Engineer: The target is a DUF2922 domain-containing protein from Bacilli.

Target sequence: MTSVLEMKFEAANGKILTLSLNDPKPNLTSTDVSNAMQMIINQDVFHLDGAPLAGVKQARLIDKTITDIL

Starting antibody Fv, numbered sequentially along each chain: VH: EVQLVESGGGLVQPGGSLRLSCAASGFTFTGLNFHWVRQAPGKGLEWVAYILDMLGYISYADSVKGRFTISADTSKNTAYLQMNSLRAEDTAVYYCARGNHKEFKKIPDDFLYALSYWGQGTLVTVSS VL: DIQMTQSPSSLSASVGDRVTITCRASQSDDDYFAWYQQKPGKAPKLLIYSASNLASGVPSRFSGSRSGTDFTLTISSLQPEDFATYYCQQKYGSLLTFGQGTKVEIK

In silico complex, binder last:
Amino acid sequence: MTSVLEMKFEAANGKILTLSLNDPKPNLTSTDVSNAMQMIINQDVFHLDGAPLAGVKQARLIDKTITDIL
Amino acid sequence: EVQLVESGGGLVQPGGSLRLSCAASGFTFTGLNFHWVRQAPGKGLEWVAYILDMLGYISYADSVKGRFTISADTSKNTAYLQMNSLRAEDTAVYYCARGNHKEFKKIPDDFLYALSYWGQGTLVTVSS
Amino acid sequence: DIQMTQSPSSLSASVGDRVTITCRASQSDDDYFAWYQQKPGKAPKLLIYSASNLASGVPSRFSGSRSGTDFTLTISSLQPEDFATYYCQQKYGSLLTFGQGTKVEIK
Repeated sequence: MTSVLEMKFEAANGKILTLSLNDPKPNLTSTDVSNAMQMIINQDVFHLDGAPLAGVKQARLIDKTITDIL
Repeated sequence: EVQLVESGGGLVQPGGSLRLSCAASGFTFTGLNFHWVRQAPGKGLEWVAYILDMLGYISYADSVKGRFTISADTSKNTAYLQMNSLRAEDTAVYYCARGNHKEFKKIPDDFLYALSYWGQGTLVTVSS
Repeated sequence: DIQMTQSPSSLSASVGDRVTITCRASQSDDDYFAWYQQKPGKAPKLLIYSASNLASGVPSRFSGSRSGTDFTLTISSLQPEDFATYYCQQKYGSLLTFGQGTKVEIK
């Protein structure tokens, strides 16, 4: 089983930037993720088409299980 | 002036422990990511571990899982590598590296995985 | 488990030669690729990021390309300062892997 933490940010121009991290630590809370995403926004290191990140849009933990049937 | 400075290398017997430090200075932001990469004498590069401190996000190479622990202290802008149960094959120069690409394209994967900054390395020798 | 095969392991070339180094990945999912140069006694230096983007300060004679699972570093006209060892790097999932290295020597 593999997992991905998908974090979506809204830039000031309305565009969406996605940061994905494979196999994040277990037991991350919504508060942990929200605080980390706000810290990323505050560092002002990621821009889309010249626009800075402005807000948190969405975060998801995506789990993938592959079962061989043949 | 951006710098990464490793310390803590030395001679240690098999089964012993060492703790490496990587002090970062001159960066415009702190606490995002640190990598450890090692190079055995006369050999190629081997990635060891990385940490994205803000989420406690950590990944290890299989060769060191269960024996090495990466950590960071954001207040000191310093990463650590605790190495336990050392083996002869762990003998290497250990580099600290940080992905921070200052180009026009600030894409998350470039920032995390393109190792733009490297320290000078610290030698770990595991020998009887 | 991801495996990378870097070839050749070494090559001899003259100043002015075109040099090509290849890394082959065993899988082609959303991977991240970079190329590094290392001179003896020095830390590696980033050359190419995201498979084809030239890092700041790197001469334009260096280029990177991708075709499927094959990643190529090209030096269009080898210079004296280019004699070094070159490494590819892949990120797949949570893991990073370096190729075995290619030593470029003066002929």

Analyst: Every structure and binding effect here is computed rather than measured.

Engineer: What happens with heavy-chain T to L at position 30 and L to M at position 55?

Analyst: T30 grazes target Q43, while L55 rests against target M7 and A36. The pair is computed to be strongly unfavorable, so the starting design remains the current lead. No reliable binding pose emerges, and the blame cannot be assigned to either swap.

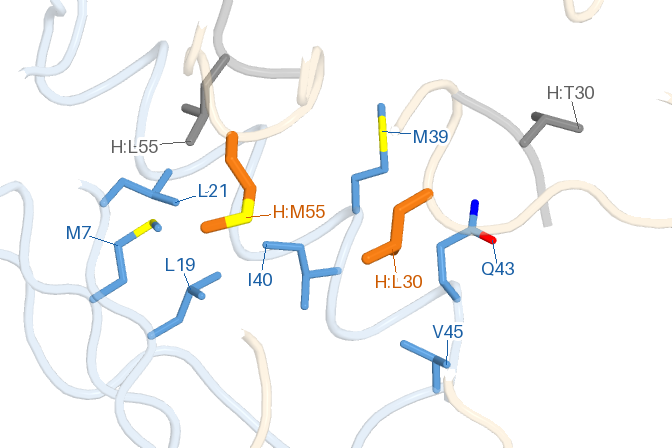
Heavy-chain T to L at position 30 and L to M at position 55, with old side chains gray, new ones orange, and target residues including M7 and Q43 blue. In every panel, a dashed line is a polar contact in that particular model; the discussion ignores those that don't recur across predictions.

Engineer: How about light-chain G to N at position 93?

Analyst: The glycine only brushes target N22. This variant is predicted to bind far more weakly and cannot be placed with confidence. So faint an original contact does not explain the loss.

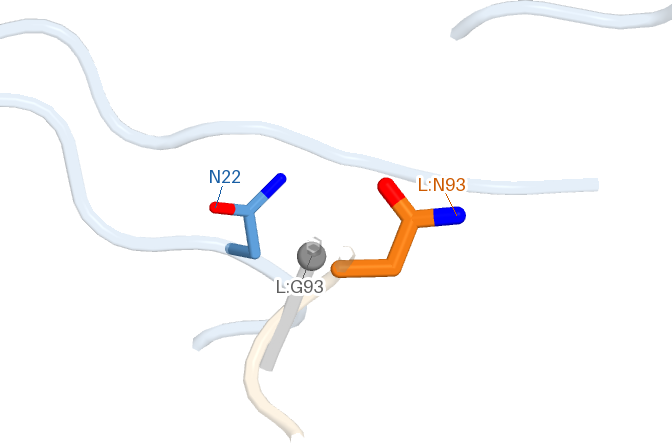
Light-chain G to N at position 93, overlaid on the earlier pose beside target N22.

Engineer: And light-chain K to S at position 91?

Analyst: K91 hydrogen-bonds to target N22. Replacing it is computed to be very unfavorable, with the pose left uncertain. Serine can form hydrogen bonds too, but it is probably too short to reach the same partner.

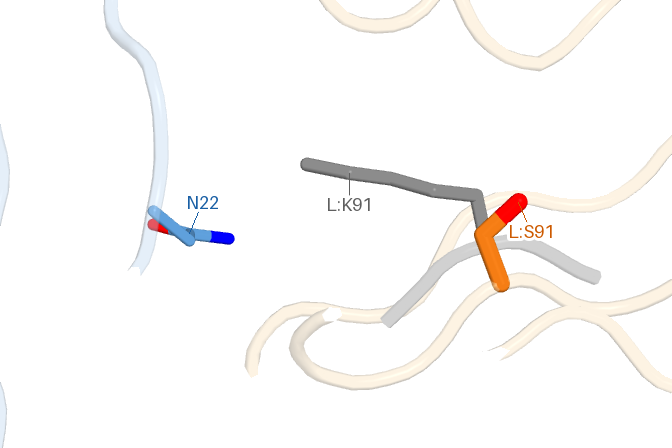
Light-chain K to S at position 91, with target N22.

Engineer: What about heavy-chain P to N at position 108, together with light-chain S to T at position 94?

Analyst: P108 nestles against target L17, L19 and F46. S94 contacts target N22 and hydrogen-bonds to D23. Much weaker binding is predicted, with no dependable pose. A polar asparagine may suit that hydrophobic patch poorly, although the threonine could also contribute.

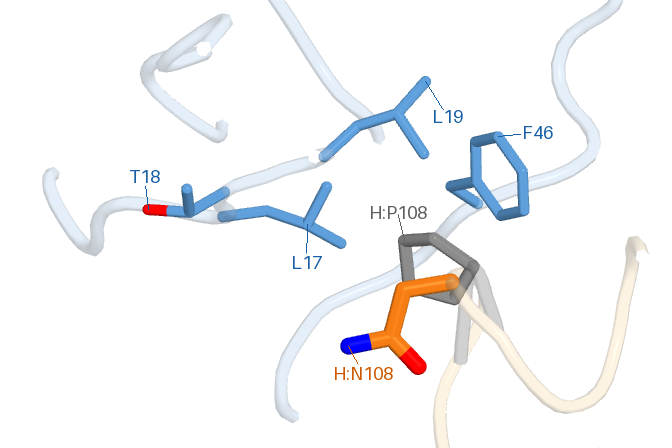
Heavy-chain P to N at position 108, overlaid on the earlier pose with target L17, T18, L19 and F46.

Engineer: Suppose heavy-chain Y to K at position 113 comes with light-chain G to A at position 93.

Analyst: Y113 skims target S20 and L21, as G93 does target N22. Together the swaps are computed to be highly unfavorable. The variant has no trustworthy pose, and these marginal contacts do not reveal why.

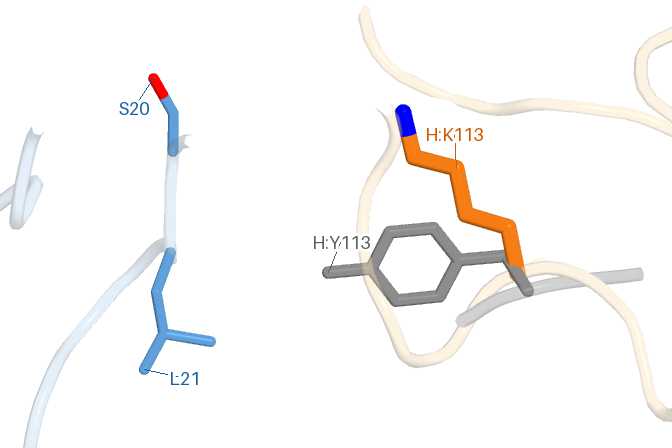
Heavy-chain Y to K at position 113, with target S20 and L21.

Engineer: What does heavy-chain K to D at position 106 do?

Analyst: K106 makes only glancing contact with target H47. The variant is predicted to bind more tightly and becomes the current lead. Aspartate settles against target L48. Its shorter side chain or reversed charge may suit this loop better, but no salt bridge appears to account for the gain.

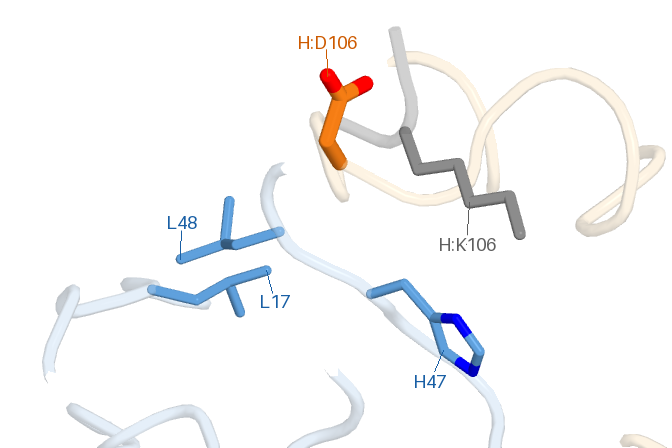
Heavy-chain K to D at position 106, with the old binder overlaid on the new pose near target L17, H47 and L48.

Engineer: How does heavy-chain Y to K at position 57 fare?

Analyst: Y57 lies against target L21, N22 and P24 and hydrogen-bonds to the N22 backbone. Predicted binding is about the same, so the current lead keeps tyrosine. Lysine contacts target D23 and hydrogen-bonds to the backbones of N22 and D23, while heavy-chain L32 picks up target V45. These additions may offset the lost aromatic packing.

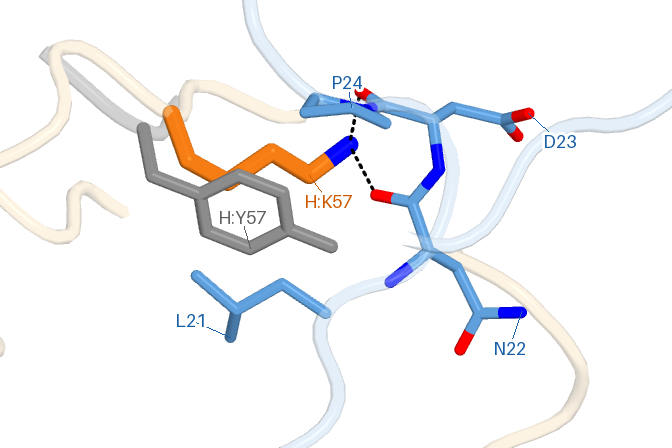
Heavy-chain Y to K at position 57, with target L21, N22, D23 and P24.

Engineer: And heavy-chain K to V at position 105?

Analyst: K105 leans on target H47, and their backbones share a hydrogen bond. The swap is computed to be favorable and joins D106 in the current lead. V105 pairs its backbone with those of target V45 and H47 and packs against F46, while heavy-chain F104 now meets target H47. Valine branches close to the backbone and favors an extended conformation, which may help align these stretches of chain.

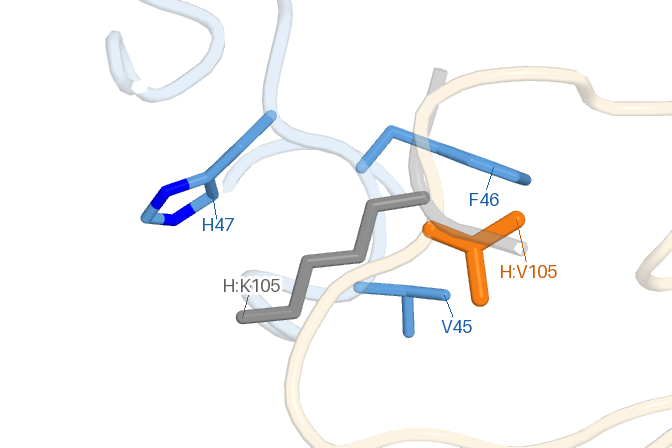
Heavy-chain K to V at position 105, with target V45, F46 and H47.

Engineer: What comes of light-chain G to Q at position 93?

Analyst: G93 still only grazes target N22. The computed effect is roughly neutral, and glycine stays. Glutamine packs against N22, while heavy-chain M54 and L55 gain contact with target M39 and L5, respectively. Added contacts need not bring a predicted benefit. Glycine is apparently not essential here, which leaves the asparagine result unexplained.

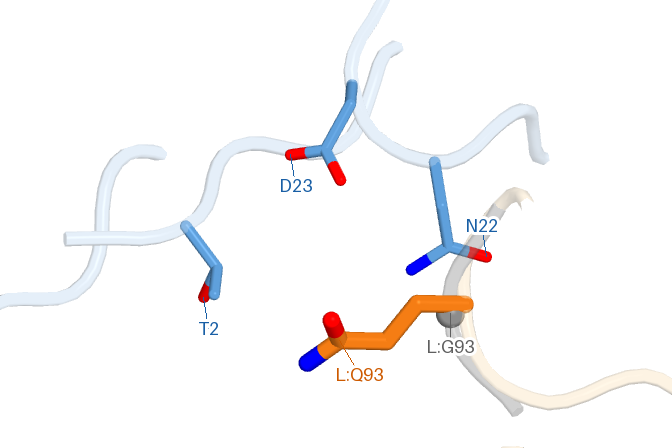
Light-chain G to Q at position 93, with target T2, N22 and D23.

Engineer: Consider heavy-chain T to N at position 30 with L to Y at position 112.

Analyst: In the current lead, T30 hydrogen-bonds to target Q43 through both backbone and side chain, and L112 just reaches target L21. This variant is predicted to bind far more weakly, with no convincing pose. Disturbed bonding to Q43 or crowding by the larger tyrosine could be responsible.

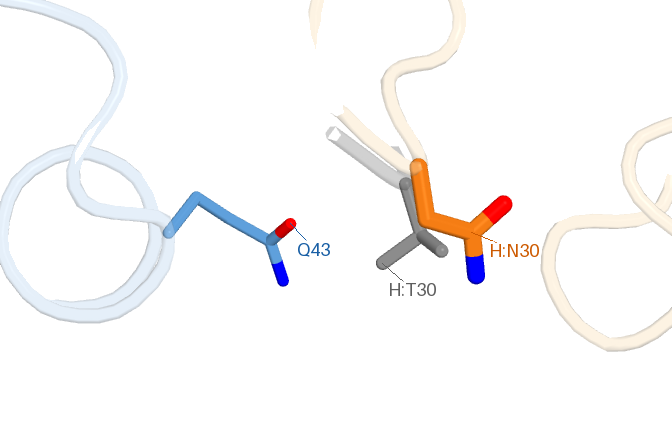
Heavy-chain T to N at position 30, overlaid on the earlier pose beside target Q43.

Engineer: What about heavy-chain V to K at position 105 plus D to G at position 106?

Analyst: V105 has its backbone bonds to target V45 and H47 and its contact with F46. D106 by now only skirts target L17, H47 and L48. The combination is computed to be unfavorable. K105 scarcely meets H47, and G106 takes over the backbone bond to it. Heavy-chain T30 also loses a hydrogen bond to target Q43, and heavy-chain L52 loses its packing against target L21. Undoing the helpful valine probably contributes, though glycine's own effect is not isolated.

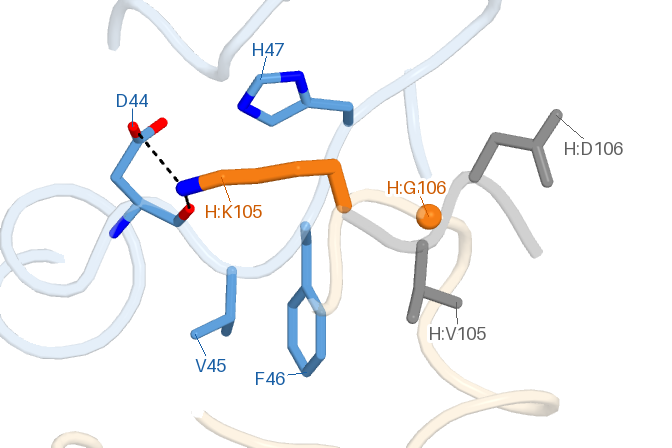
Heavy-chain V to K at position 105 and D to G at position 106, with target D44, V45, F46 and H47.

Engineer: How do heavy-chain L to M at position 52 and Y to L at position 113 work out?

Analyst: L52 sits against target L21, whereas Y113 now has no consistent target contact. The prediction is much weaker binding and an unresolved pose. Flexible methionine might fit L21 less well, or the binder's loop might need tyrosine, but this variant cannot separate those possibilities.

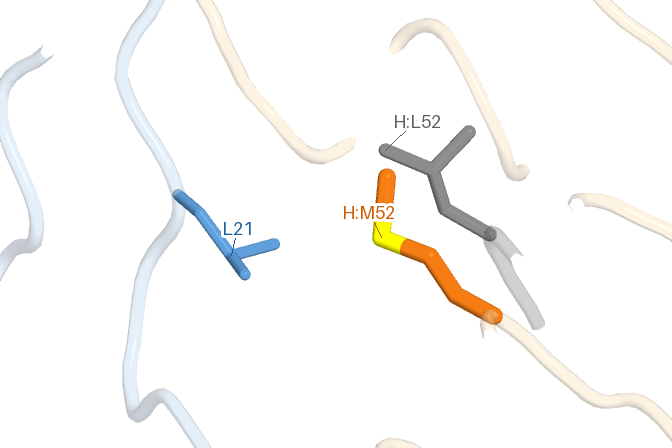
Heavy-chain L to M at position 52, with target L21.

Engineer: And heavy-chain F to M at position 29 with L to F at position 55?

Analyst: F29 covers target Q43 and V45, and L55 contacts target M7 and A36. The variant is predicted to bind more weakly. M29 retains only V45, while F55 spreads across target L5, M7, L21, A36 and I40. That broader hydrophobic contact may fail to repay the loss at position 29, or the new ring may itself fit awkwardly.

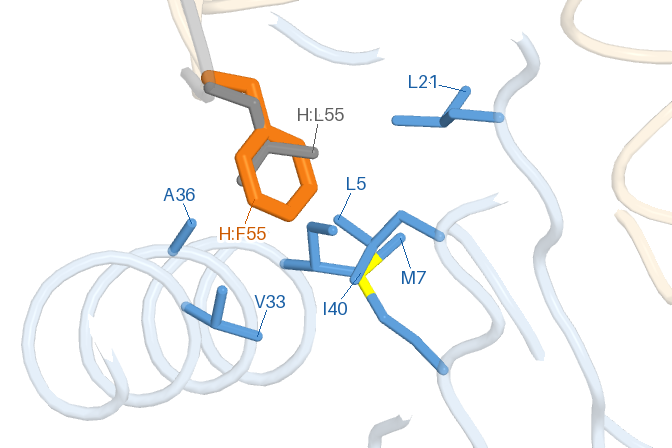
Heavy-chain L to F at position 55, with target L5, M7, L21, V33, A36 and I40.

Engineer: What follows from heavy-chain G to Y at position 31 and P to L at position 108?

Analyst: G31 lightly touches target Q43, and P108 occupies the target patch of L17, L19 and F46. These swaps are computed to be strongly unfavorable, yielding no reliable pose. Leucine is hydrophobic, so proline's compact, rigid ring may matter as well, although the bulk added at position 31 could equally explain the result.

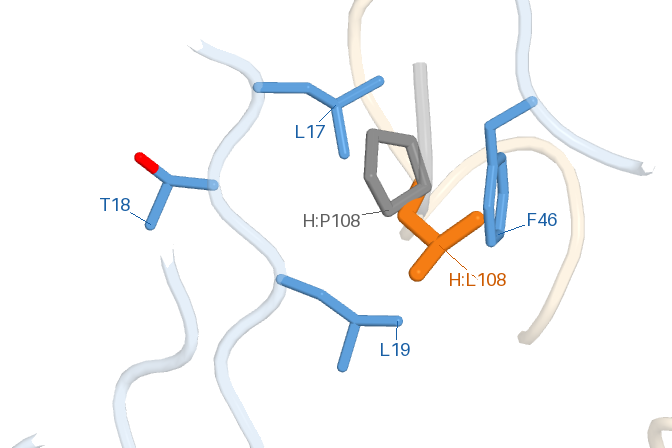
Heavy-chain P to L at position 108, overlaid on the earlier pose with target L17, T18, L19 and F46.

Engineer: What about heavy-chain Y to V at position 113 alone?

Analyst: Y113 has no persistent partner on the target. Binding is predicted to be far weaker, and the binder's placement becomes uncertain. Target contacts do not explain this. Since the variants carrying lysine or leucine here also fare badly, tyrosine may support the loop's shape or the pairing of the antibody chains.

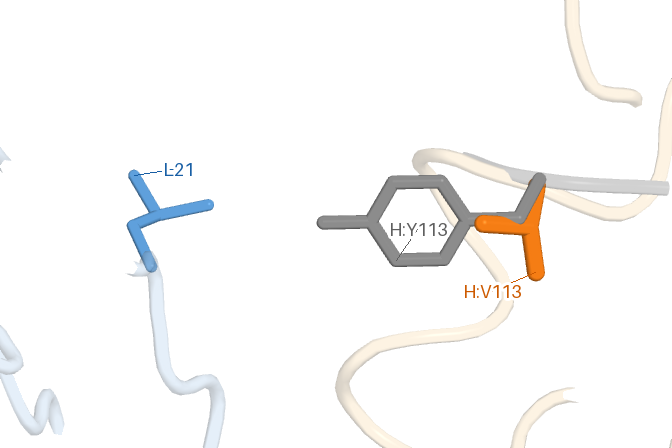
Heavy-chain Y to V at position 113, with target L21.

Engineer: How about heavy-chain M to I at position 54 with G to P at position 56?

Analyst: M54 rests on target I40, and G56 brushes target K25. Predicted to bind more tightly, this variant becomes the current lead. I54 contacts target A36 as well as I40, while P56 still only brushes K25. Heavy-chain L55 gains a backbone hydrogen bond to target K25 but leaves M7, and heavy-chain L32 replaces F29 against target Q43. Isoleucine may fit the target helix better and proline may stiffen the binder's loop, but neither can be credited alone.

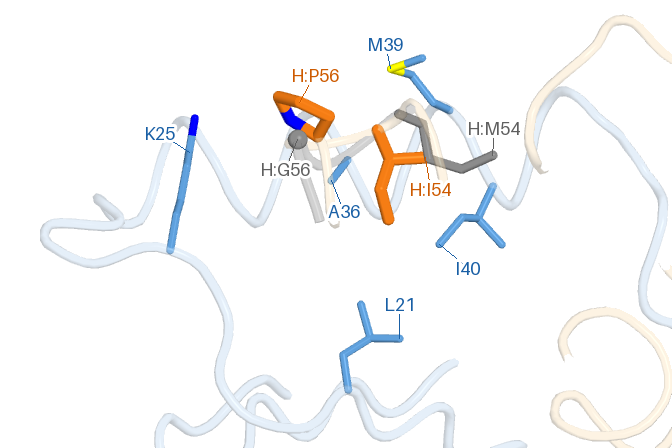
Heavy-chain M to I at position 54 and G to P at position 56, with target L21, K25, A36, M39 and I40.

Engineer: And heavy-chain P to R at position 108?

Analyst: P108 still lies against target L17, L19 and F46. The swap is computed to be highly unfavorable, so proline stays. Arginine finds no stable contact, and the pose shifts. Heavy-chain F111 gains target L19, but heavy-chain V105 loses its backbone bonds to target V45 and H47 and its packing against F46. A long, charged side chain probably suits this patch poorly. Along with the asparagine and leucine variants, this suggests a preference for proline's particular shape.

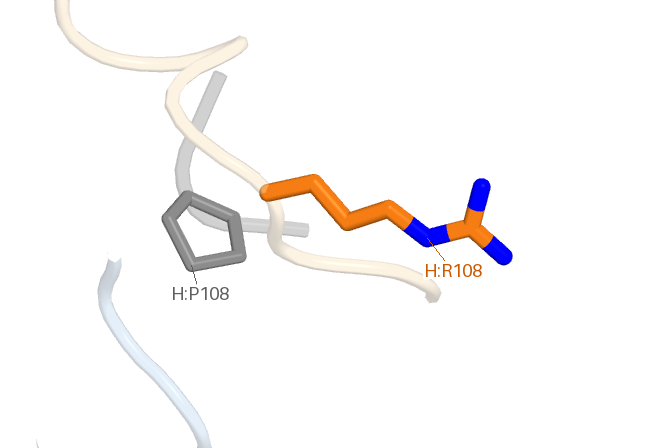
Heavy-chain P to R at position 108, with the old binder overlaid on the new pose.

Engineer: Which design is best overall?

Analyst: It is the current lead, carrying heavy-chain M to I at position 54, G to P at position 56, K to V at position 105 and K to D at position 106. It is predicted to bind far more tightly than the start, with a confidently modelled interface.

Final sequence: VH: EVQLVESGGGLVQPGGSLRLSCAASGFTFTGLNFHWVRQAPGKGLEWVAYILDILPYISYADSVKGRFTISADTSKNTAYLQMNSLRAEDTAVYYCARGNHKEFVDIPDDFLYALSYWGQGTLVTVSS VL: DIQMTQSPSSLSASVGDRVTITCRASQSDDDYFAWYQQKPGKAPKLLIYSASNLASGVPSRFSGSRSGTDFTLTISSLQPEDFATYYCQQKYGSLLTFGQGTKVEIK

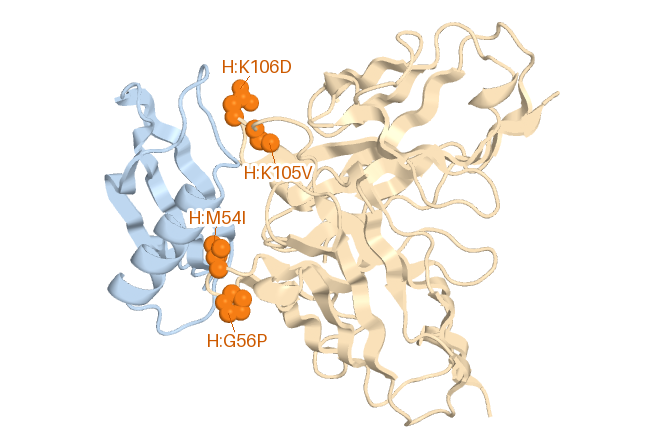
The whole final complex, with the target pale blue, the binder pale orange, and side chains that differ from the start as orange spheres.

Engineer: What does this target want from a binder?

Analyst: The predictions favor well-fitted hydrophobic side chains supported by backbone hydrogen bonds. Heavy-chain P108 and aromatic F111 cover the target surface formed by L17, L19, V45 and F46. Nearby, heavy-chain V105 pairs with the target backbone at V45 and H47, flanked by aromatic F104 and by aspartate, preferred over lysine, at position 106.

Against target L21 and the helix bearing A36 and I40, the favored design places branched, nonpolar heavy-chain L52, I54 and L55, followed by P56. Polar anchors run from heavy-chain T30 to target Q43, and from heavy-chain Y57 and light-chain K91 to target N22. Lysine serves about as well at heavy-chain position 57.

The predictions argue against replacing heavy-chain P108, shortening light-chain K91 to serine, or putting asparagine at light-chain position 93. They also favor keeping heavy-chain Y113, even though it has little direct contact with the target.